Target, rubrerythrin from Anaerostipes: MTFSDSYKPAVTDSRPYPPIKVARRNPRYADMIVPALRAQSSELTAITTYIYQNWIFFQKHTSLAETISKIANVEMHHLQMLGTLVTLLGGDPSFAQDTCQCWTGNAPGYTHNIRKAMKDNVEAEEAAANFYLETASKIQDQFVCAVLNRIAMDEKIHAKIFRHYLNNLSC
Starting binder, a 65-residue minibinder: DKEYEKELEEVAEAIANGELTPAEAMQKFQETAAKYYPNGLSFEQLQIFLKALKEAAEQVAKKNN

The two are predicted to dock like this:
Amino acid sequence: MTFSDSYKPAVTDSRPYPPIKVARRNPRYADMIVPALRAQSSELTAITTYIYQNWIFFQKHTSLAETISKIANVEMHHLQMLGTLVTLLGGDPSFAQDTCQCWTGNAPGYTHNIRKAMKDNVEAEEAAANFYLETASKIQDQFVCAVLNRIAMDEKIHAKIFRHYLNNLSC
Amino acid sequence: DKEYEKELEEVAEAIANGELTPAEAMQKFQETAAKYYPNGLSFEQLQIFLKALKEAAEQVAKKNN
């Protein structure tokens, strides 16, 4: 059973993104944020997973696939924000962090089972929101915290969207 | 960098044309990145990679409408 074309949720919080700036250079804060860029459980993993899901679900679940694609675009924007933030903090936003927890081609979720995909997406988005909120709680830079907290709001919205799909699957 | 981007675009076209399955396309994207940058991607090179993935998704959507 396909989802109704009437479910076209907003994929971002309605408030504008804060300016991407820092109070001062702090490489320790950069190190705390870098896992969100390129660890196995990262924005990069979310982007690649959601694009793959768009490819495999588009023909039979077109509305869901379109929403997933919009969410992937939001995650790409988050990646750009975080890369800029890490750079301003004095860190290195490159993909070539040390060999532990580097992103590889095995990181994305490749399941073709739509129920499992939606469940995995809910869990990933909830974990991401918690990561950003917890990281912000340990940082005493108001500009950095504003960015992390704003990104977390989008992740909470994504989790709700994926939970909607999960709860409305007939199989 | 121009050659890297061109090869990524070719993969995007191949999945849009049905020449590659989704799994094959993802593997080709990863192989291309590893071919040009075996020690990892700079942030700029990663942005190019992700742009190619987004382009592929847009092309697949066009072909299925």

Every structure and every outcome below is computed, and no binding has been measured.

## Phe43 to Tyr

The first mutant carries a single substitution in the binder's third helix, Phe43 to Tyr, and it is computed to be unfavorable. In the parent, Phe43 lies against the target's Leu79, Gln80, Gly83 and Pro93. The model does not place the tyrosine with confidence, so its new contacts cannot be read. Tyrosine keeps the aromatic ring but adds a polar hydroxyl, which probably sits poorly in these largely nonpolar surroundings. Phe43 stays in the parent.

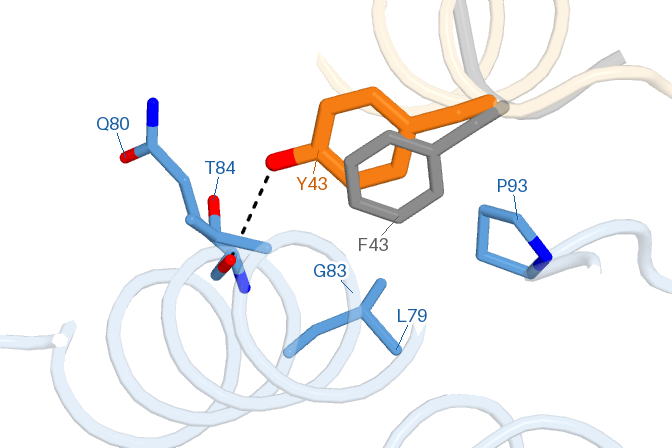
Close-up of Phe43 to Tyr, with the old side chain in gray, the new one in orange and the target's Leu79, Gln80, Gly83, Thr84 and Pro93 in blue. Dashes in these pictures mark polar contacts in a single prediction; the text counts only contacts that most of the models share.

## Phe43 to Lys

The same position now receives a lysine, and the predicted effect is again negative. The substitution removes the aromatic ring that covers the target's Leu79, Gln80, Gly83 and Pro93, and puts a flexible, positively charged chain in its place. The lysine has no reliable modelled position. A likely reason for the loss is that a charge gains little beside leucine and proline, while the nonpolar contact of the ring is given up. The parent is unchanged.

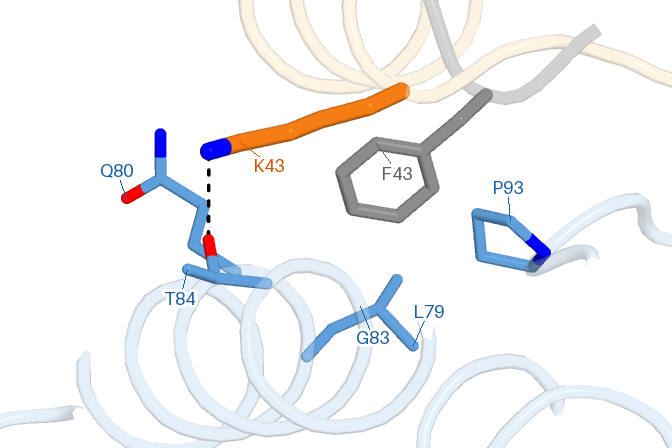
Close-up of Phe43 to Lys, with the target's Leu79, Gln80, Gly83, Thr84 and Pro93.

## Leu46 to Lys with Leu53 to Gln

Two substitutions in helix 3 are made together, Leu46 to Lys and Leu53 to Gln, and the modelled interface deteriorates. Leu46 touches the target's Leu44 and Leu79 in the parent, and Leu53 rests on Ile51 and Trp55. Neither replacement is positioned confidently. Both exchange a nonpolar side chain for a polar or charged one against nonpolar target residues, which plausibly explains the loss, but the mutant cannot show which of the two matters more. Both leucines are retained.

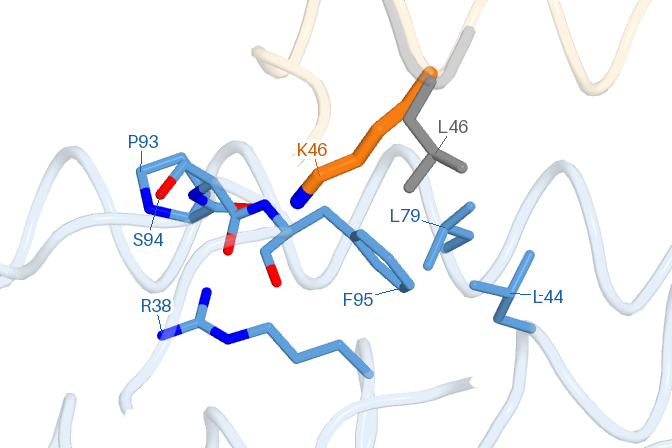
Close-up of Leu46 to Lys, laid onto the earlier design's pose, with the target's Arg38, Leu44, Leu79, Pro93, Ser94 and Phe95.

## Phe43 to Glu with Gln47 to Glu

This mutant places two glutamates in helix 3, through Phe43 to Glu and Gln47 to Glu. It is computed to be unfavorable. Phe43 has the broad contact with the target's Leu79, Gln80, Gly83 and Pro93, whereas Gln47 only grazes Leu79 and Gln80. The model is unsure where either glutamate goes. Negative charge next to a mostly nonpolar patch is a probable cause, though the share of each substitution remains open. Phe43 and Gln47 remain in the parent.

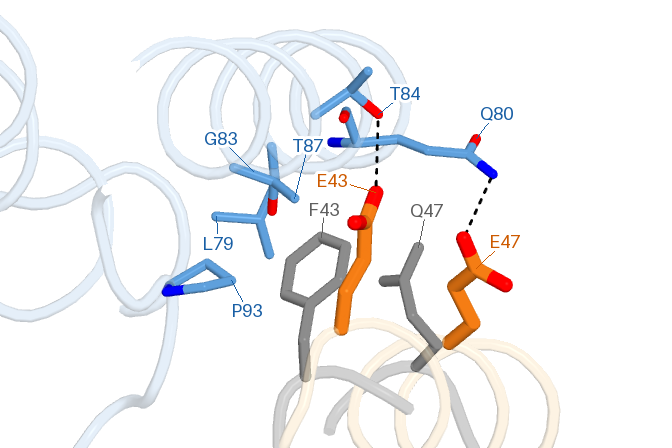
Close-up of Phe43 to Glu and Gln47 to Glu, with the target's Leu79, Gln80, Gly83, Thr84, Thr87 and Pro93.

## Gln30 to Ile with Asn64 to Phe

Here Gln30 to Ile, in helix 2, is combined with Asn64 to Phe, near the end of helix 3. The predicted effect is positive, and both substitutions enter the parent. Gln30 hydrogen-bonds to the target's Tyr110; Ile30 loses that bond and settles against Gly105 instead. Asn64 already touches Phe58, and Phe64 covers both Phe58 and Gln59. The larger aromatic surface beside Phe58 may contribute, as may the nonpolar side chain at position 30, but the pair is not separated.

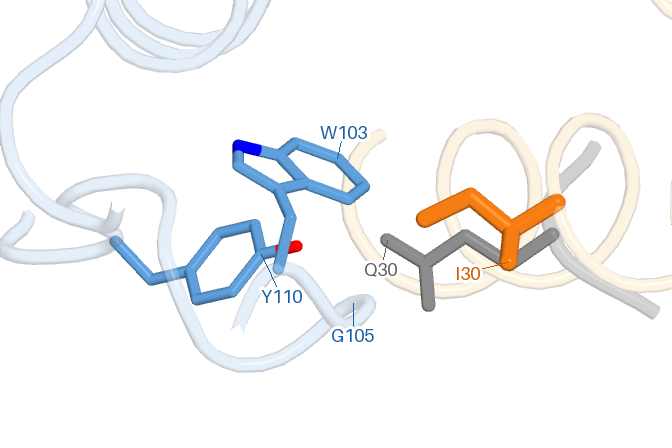
Close-up of Gln30 to Ile, with the target's Trp103, Gly105 and Tyr110.

## Pro22 to Trp

In helix 2, Pro22 to Trp is computed to be strongly unfavorable. The proline sits against the target's Tyr52, Trp55 and Ile56, so this small side chain meets two aromatic residues and an isoleucine at once. The tryptophan cannot be placed with any certainty. It is nonpolar enough for such neighbors, which suggests that what is missed is the compact, rigid ring of proline. Pro22 is kept.

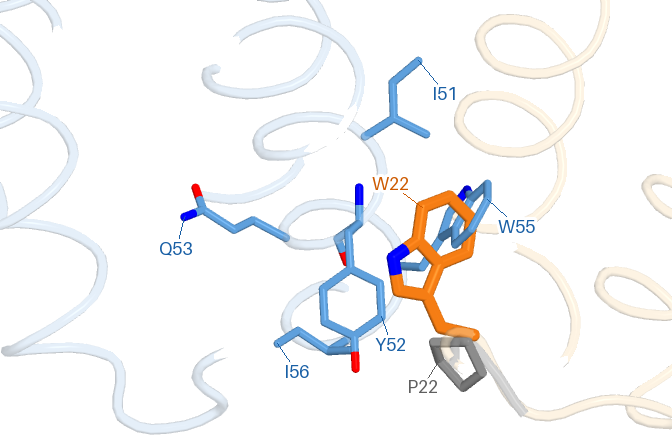
Close-up of Pro22 to Trp, laid onto the earlier design's pose, with the target's Ile51, Tyr52, Gln53, Trp55 and Ile56.

## Leu53 to Met

With Leu53 to Met in helix 3, the modelled interface improves, and Met53 joins the parent. Leu53 lies on the target's Ile51 and Trp55. The methionine keeps Ile51, reaches Thr48 and no longer makes the Trp55 contact in this model. Nearby, the binder's Leu50 gains a contact with Leu44. Methionine is as nonpolar as the site appears to require and more flexible than leucine, which may let it follow the target's surface more closely.

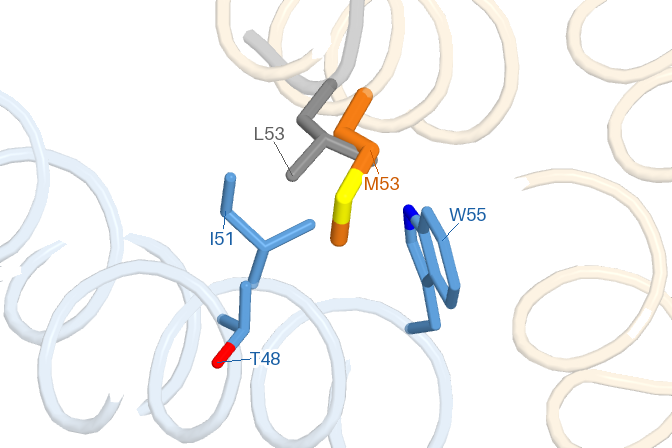
Close-up of Leu53 to Met, with the target's Thr48, Ile51 and Trp55.

## Tyr4 to Phe

Tyr4, in the binder's first helix, becomes phenylalanine, a change that only removes a hydroxyl. The mutant is computed to be unfavorable. Neither the tyrosine nor the phenylalanine has a lasting contact with the target, so the interface gives no explanation. The effect could arise within the binder itself, but the model does not show this. Tyr4 stays.

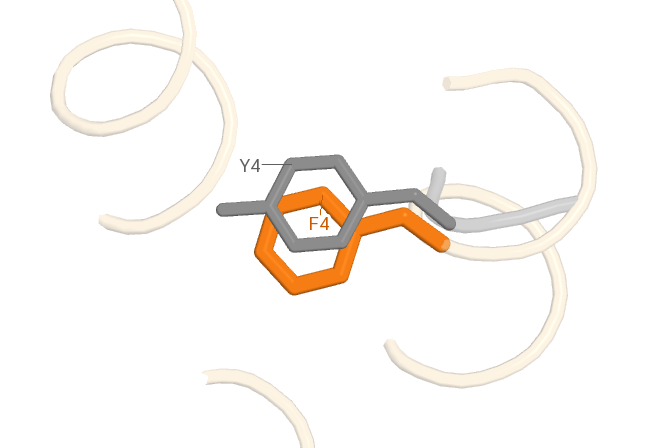
Close-up of Tyr4 to Phe, where no target residue is close enough to be drawn.

## Ile15 to Lys with Ala25 to Phe

Ile15 to Lys in helix 1 and Ala25 to Phe in helix 2 are introduced together, and the predicted effect is strongly negative. Both original residues lean on the same target residue, Trp55. Neither new side chain is modelled confidently. One substitution brings a positive charge to the tryptophan and the other a much bulkier ring, so charge, crowding or both may be at fault. The parent keeps Ile15 and Ala25.

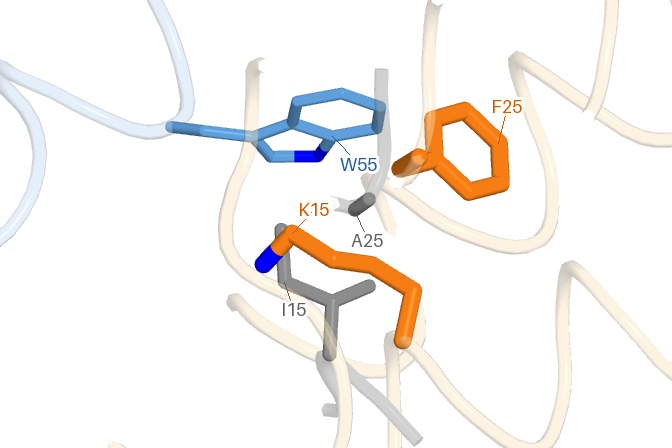
Close-up of Ala25 to Phe and Ile15 to Lys, with the target's Trp55.

## Ile15 to Leu with Asn39 to Lys

This mutant pairs Ile15 to Leu in helix 1 with Asn39 to Lys in the loop before helix 3. It is computed to be favorable, and the parent takes up both. Leu15 preserves the contact with the target's Trp55, as expected from a nonpolar side chain of equal size. Asn39 lightly touches Phe95 and Ala96, and Lys39 does the same while also reaching Gln97. These changes are small, and they do not reveal which substitution brings the predicted gain.

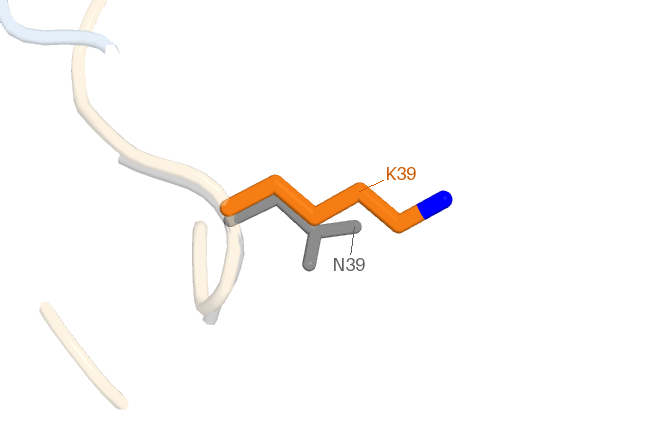
Close-up of Asn39 to Lys, where no target residue is close enough to be drawn.

## Lys54 to Met

Lys54 to Met, in helix 3, has a positive predicted effect and is carried forward. In the parent the lysine lies along the target's Ile51 and Met76 and hydrogen-bonds to Ser69 and Asn73. The methionine gives up those hydrogen bonds but covers Ile51, Ala72, Asn73 and Met76. The outcome suggests that an uncharged, nonpolar chain suits this mostly nonpolar stretch better than a charged one, even at the price of polar contacts.

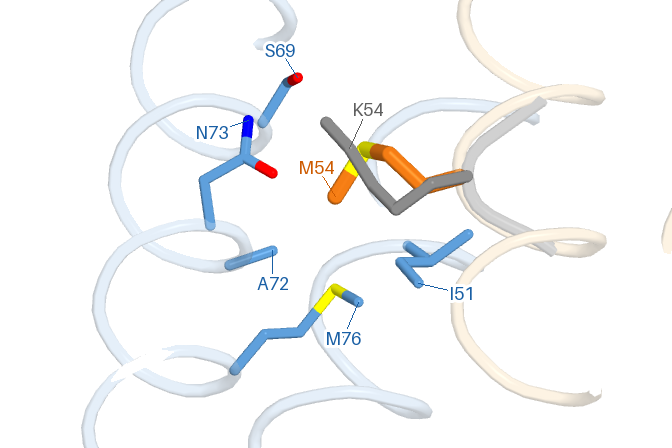
Close-up of Lys54 to Met, with the target's Ile51, Ser69, Ala72, Asn73 and Met76.

## Pro22 to Val

Pro22 is replaced once more, this time by valine, and the modelled interface deteriorates greatly. Valine is nonpolar and close to proline in size, yet the model cannot settle it against the target's Tyr52, Trp55 and Ile56. Bulk alone therefore does not account for what happens at this position. Proline's closed, rigid ring, which neither tryptophan nor valine reproduces, is the more consistent explanation. The parent retains Pro22.

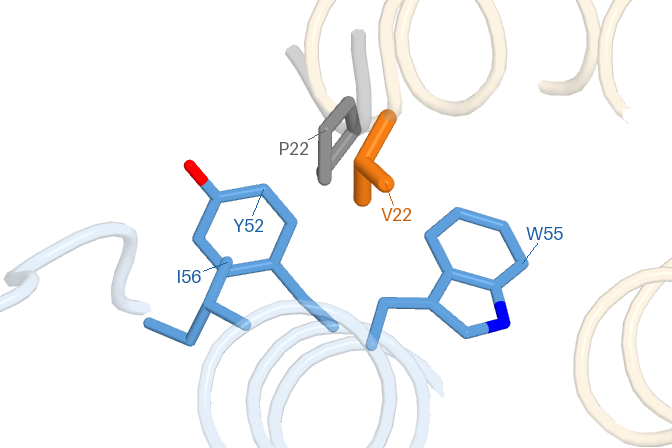
Close-up of Pro22 to Val, with the target's Tyr52, Trp55 and Ile56.

## Ala23 to Glu

Next to that proline, Ala23 to Glu is computed to be favorable, and Glu23 becomes part of the parent. Both the alanine and the glutamate make only a marginal contact with the target's Tyr52. The contacts are thus the same before and after, and they do not explain the predicted gain. What can be said is that a negative charge is accepted at this edge of the interface.

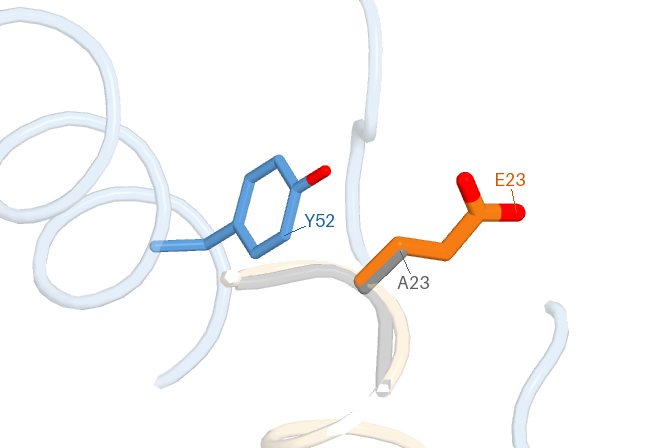
Close-up of Ala23 to Glu, with the target's Tyr52.

## Phe43 to Lys with Met54 to Lys

Two lysines enter helix 3 through Phe43 to Lys and Met54 to Lys, and the mutant is computed to be strongly unfavorable. In the current parent, Phe43 also touches the target's Phe95, besides Leu79, Gln80, Gly83 and Pro93, while Met54 covers Ile51 and Ala72. Neither lysine has a dependable position. Replacing two nonpolar contacts with positive charges is a reasonable explanation, and it agrees with the earlier results at both positions. Phe43 and Met54 stay.

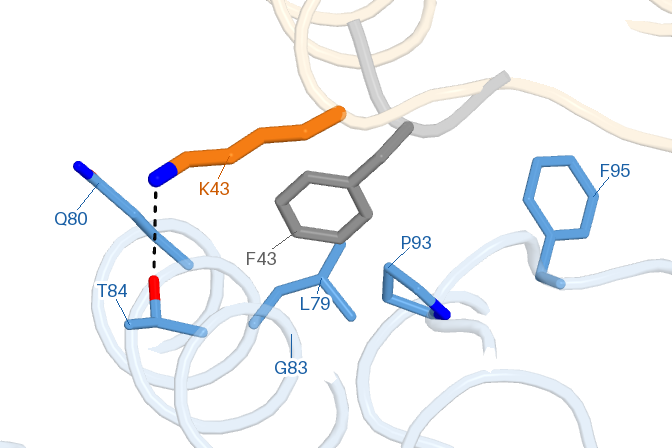
Close-up of Phe43 to Lys, with the target's Leu79, Gln80, Gly83, Thr84, Pro93 and Phe95.

## Pro22 to Leu with Ile30 to Val

Two helix 2 substitutions, Pro22 to Leu and Ile30 to Val, are tested as a pair. The predicted effect is strongly negative. Pro22 holds its place on the target's Tyr52, Trp55 and Ile56, and Ile30 lies on Gly105; neither replacement is located with confidence. Since tryptophan and valine are each strongly unfavorable at position 22 on their own, the loss of proline is a natural suspect. Valine at position 30 is never isolated here, so its part is unknown. The parent remains as it was.

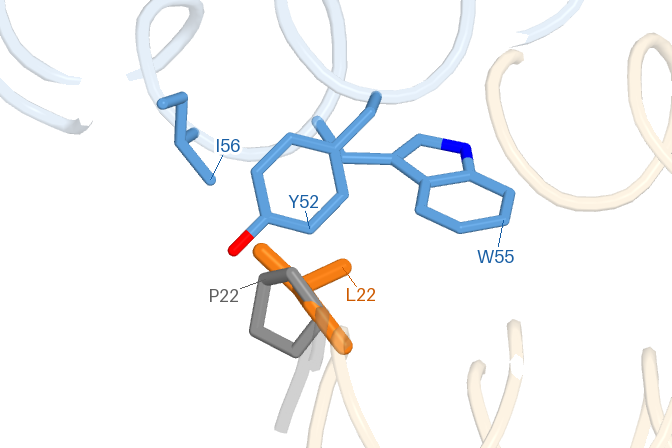
Close-up of Pro22 to Leu, with the target's Tyr52, Trp55 and Ile56.

## Leu41 to Ala

Leu41 to Ala, in the loop before helix 3, leaves the prediction essentially unchanged. Leu41 meets the target through a hydrogen bond between its backbone and the backbone of Phe95, and Ala41 keeps that bond. Because the side chain takes no part in it, trimming the leucine plausibly costs little. The mutant offers no gain, so the parent keeps Leu41.

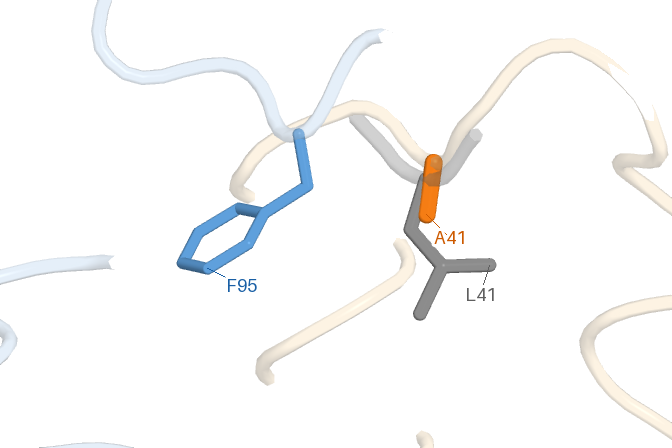
Close-up of Leu41 to Ala, with the target's Phe95.

## Leu15 to Glu

At position 15 in helix 1, Leu15 to Glu is computed to be unfavorable. The glutamate still touches the target's Trp55, just as the leucine does, so the contact survives while its character changes. A negatively charged side chain is probably a poorer partner than a nonpolar one for the broad, mainly nonpolar face of a tryptophan. Leu15 remains.

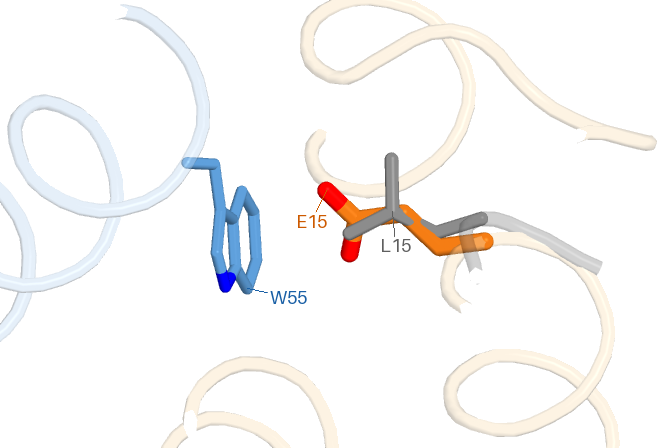
Close-up of Leu15 to Glu, with the target's Trp55.

## Leu41 to Gln with Met54 to Ser

Leu41 to Gln and Met54 to Ser are combined, and the modelled interface deteriorates. Gln41 retains the backbone hydrogen bond to the target's Phe95. Met54 rests on Ile51 and Ala72, whereas the short, polar Ser54 touches only Met76. The lost nonpolar contact at position 54 is the more visible change and may drive the result, but glutamine at position 41 cannot be excluded. Neither substitution is kept.

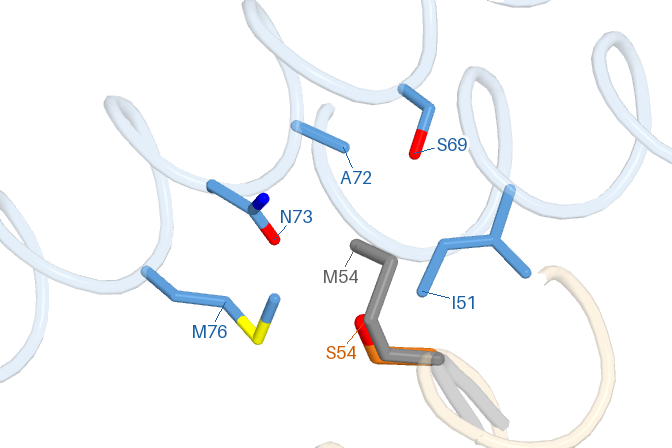
Close-up of Met54 to Ser, with the target's Ile51, Ser69, Ala72, Asn73 and Met76.

## Leu46 to Val

In helix 3, Leu46 to Val is computed to be favorable, and Val46 enters the parent. Leu46 touches the target's Leu44 and Phe95 at this stage; the shorter valine keeps only Phe95. Elsewhere, the binder's Met26 loses a contact with Thr48. Contacts are lost rather than gained, so they do not explain the improvement. The result does show that a smaller nonpolar side chain is acceptable here.

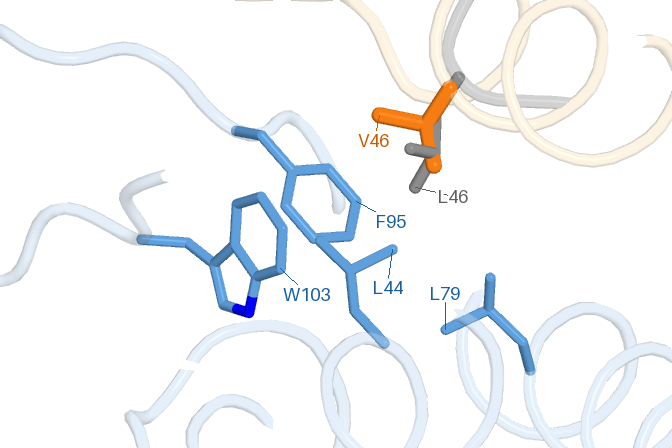
Close-up of Leu46 to Val, with the target's Leu44, Leu79, Phe95 and Trp103.

## The best design

The last mutant is the best design overall, and it is predicted to be far better than the starting binder. It carries Leu15, Glu23, Ile30, Lys39, Val46, Met53, Met54 and Phe64.

Best binder: DKEYEKELEEVAEALANGELTPEEAMQKFIETAAKYYPKGLSFEQVQIFLKAMMEAAEQVAKKFN

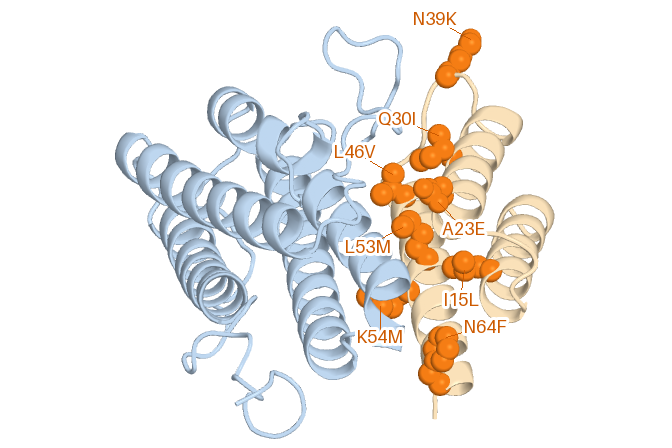
The whole complex of the best design, with the target in pale blue, the binder in pale orange and the side chains that differ from the start as orange spheres.

## What this target wants from a binder

The predictions favor a binder that meets the target's helices with nonpolar side chains of well-chosen shape. Trp55 is the center of the site, touched in the best model by Leu15, Pro22, Met26, Phe29, Met53 and Ala56 of the binder.

Position 22 is the most demanding. The predictions favor proline there: tryptophan and valine are each strongly unfavorable alone, and leucine is so in company with Val30. Position 43 calls for phenylalanine over the target's Leu79, Gly83 and Pro93. Tyrosine and lysine are unfavorable alone, and glutamate is unfavorable alongside Glu47.

Along the rest of helix 3, methionine is favored over leucine at position 53 and over lysine at position 54, and valine over leucine at position 46. Polar or charged replacements at these three positions accompany losses, but always in pairs, so their individual costs are uncertain. Phenylalanine at position 64, beside the target's Phe58, and isoleucine at position 30 are favored as a pair.

Position 15 suits a nonpolar side chain against Trp55. Leucine arrives there together with Lys39, so its own benefit is unproven, but glutamate in its place is unfavorable. Ala25, which shares Trp55, is best left small, with the doubt that phenylalanine was tried only beside Lys15.

Charge is better accepted at the margins: Glu23 is favorable, and Lys39 belongs to a favorable pair. In the loop, position 41 needs its backbone hydrogen bond to Phe95 more than its side chain, since alanine serves about as well as leucine. Tyr4 is a reminder that a residue without target contacts can still matter to the prediction.

Above all, the predictions advise against placing charge in the nonpolar center of this site, and against replacing Pro22.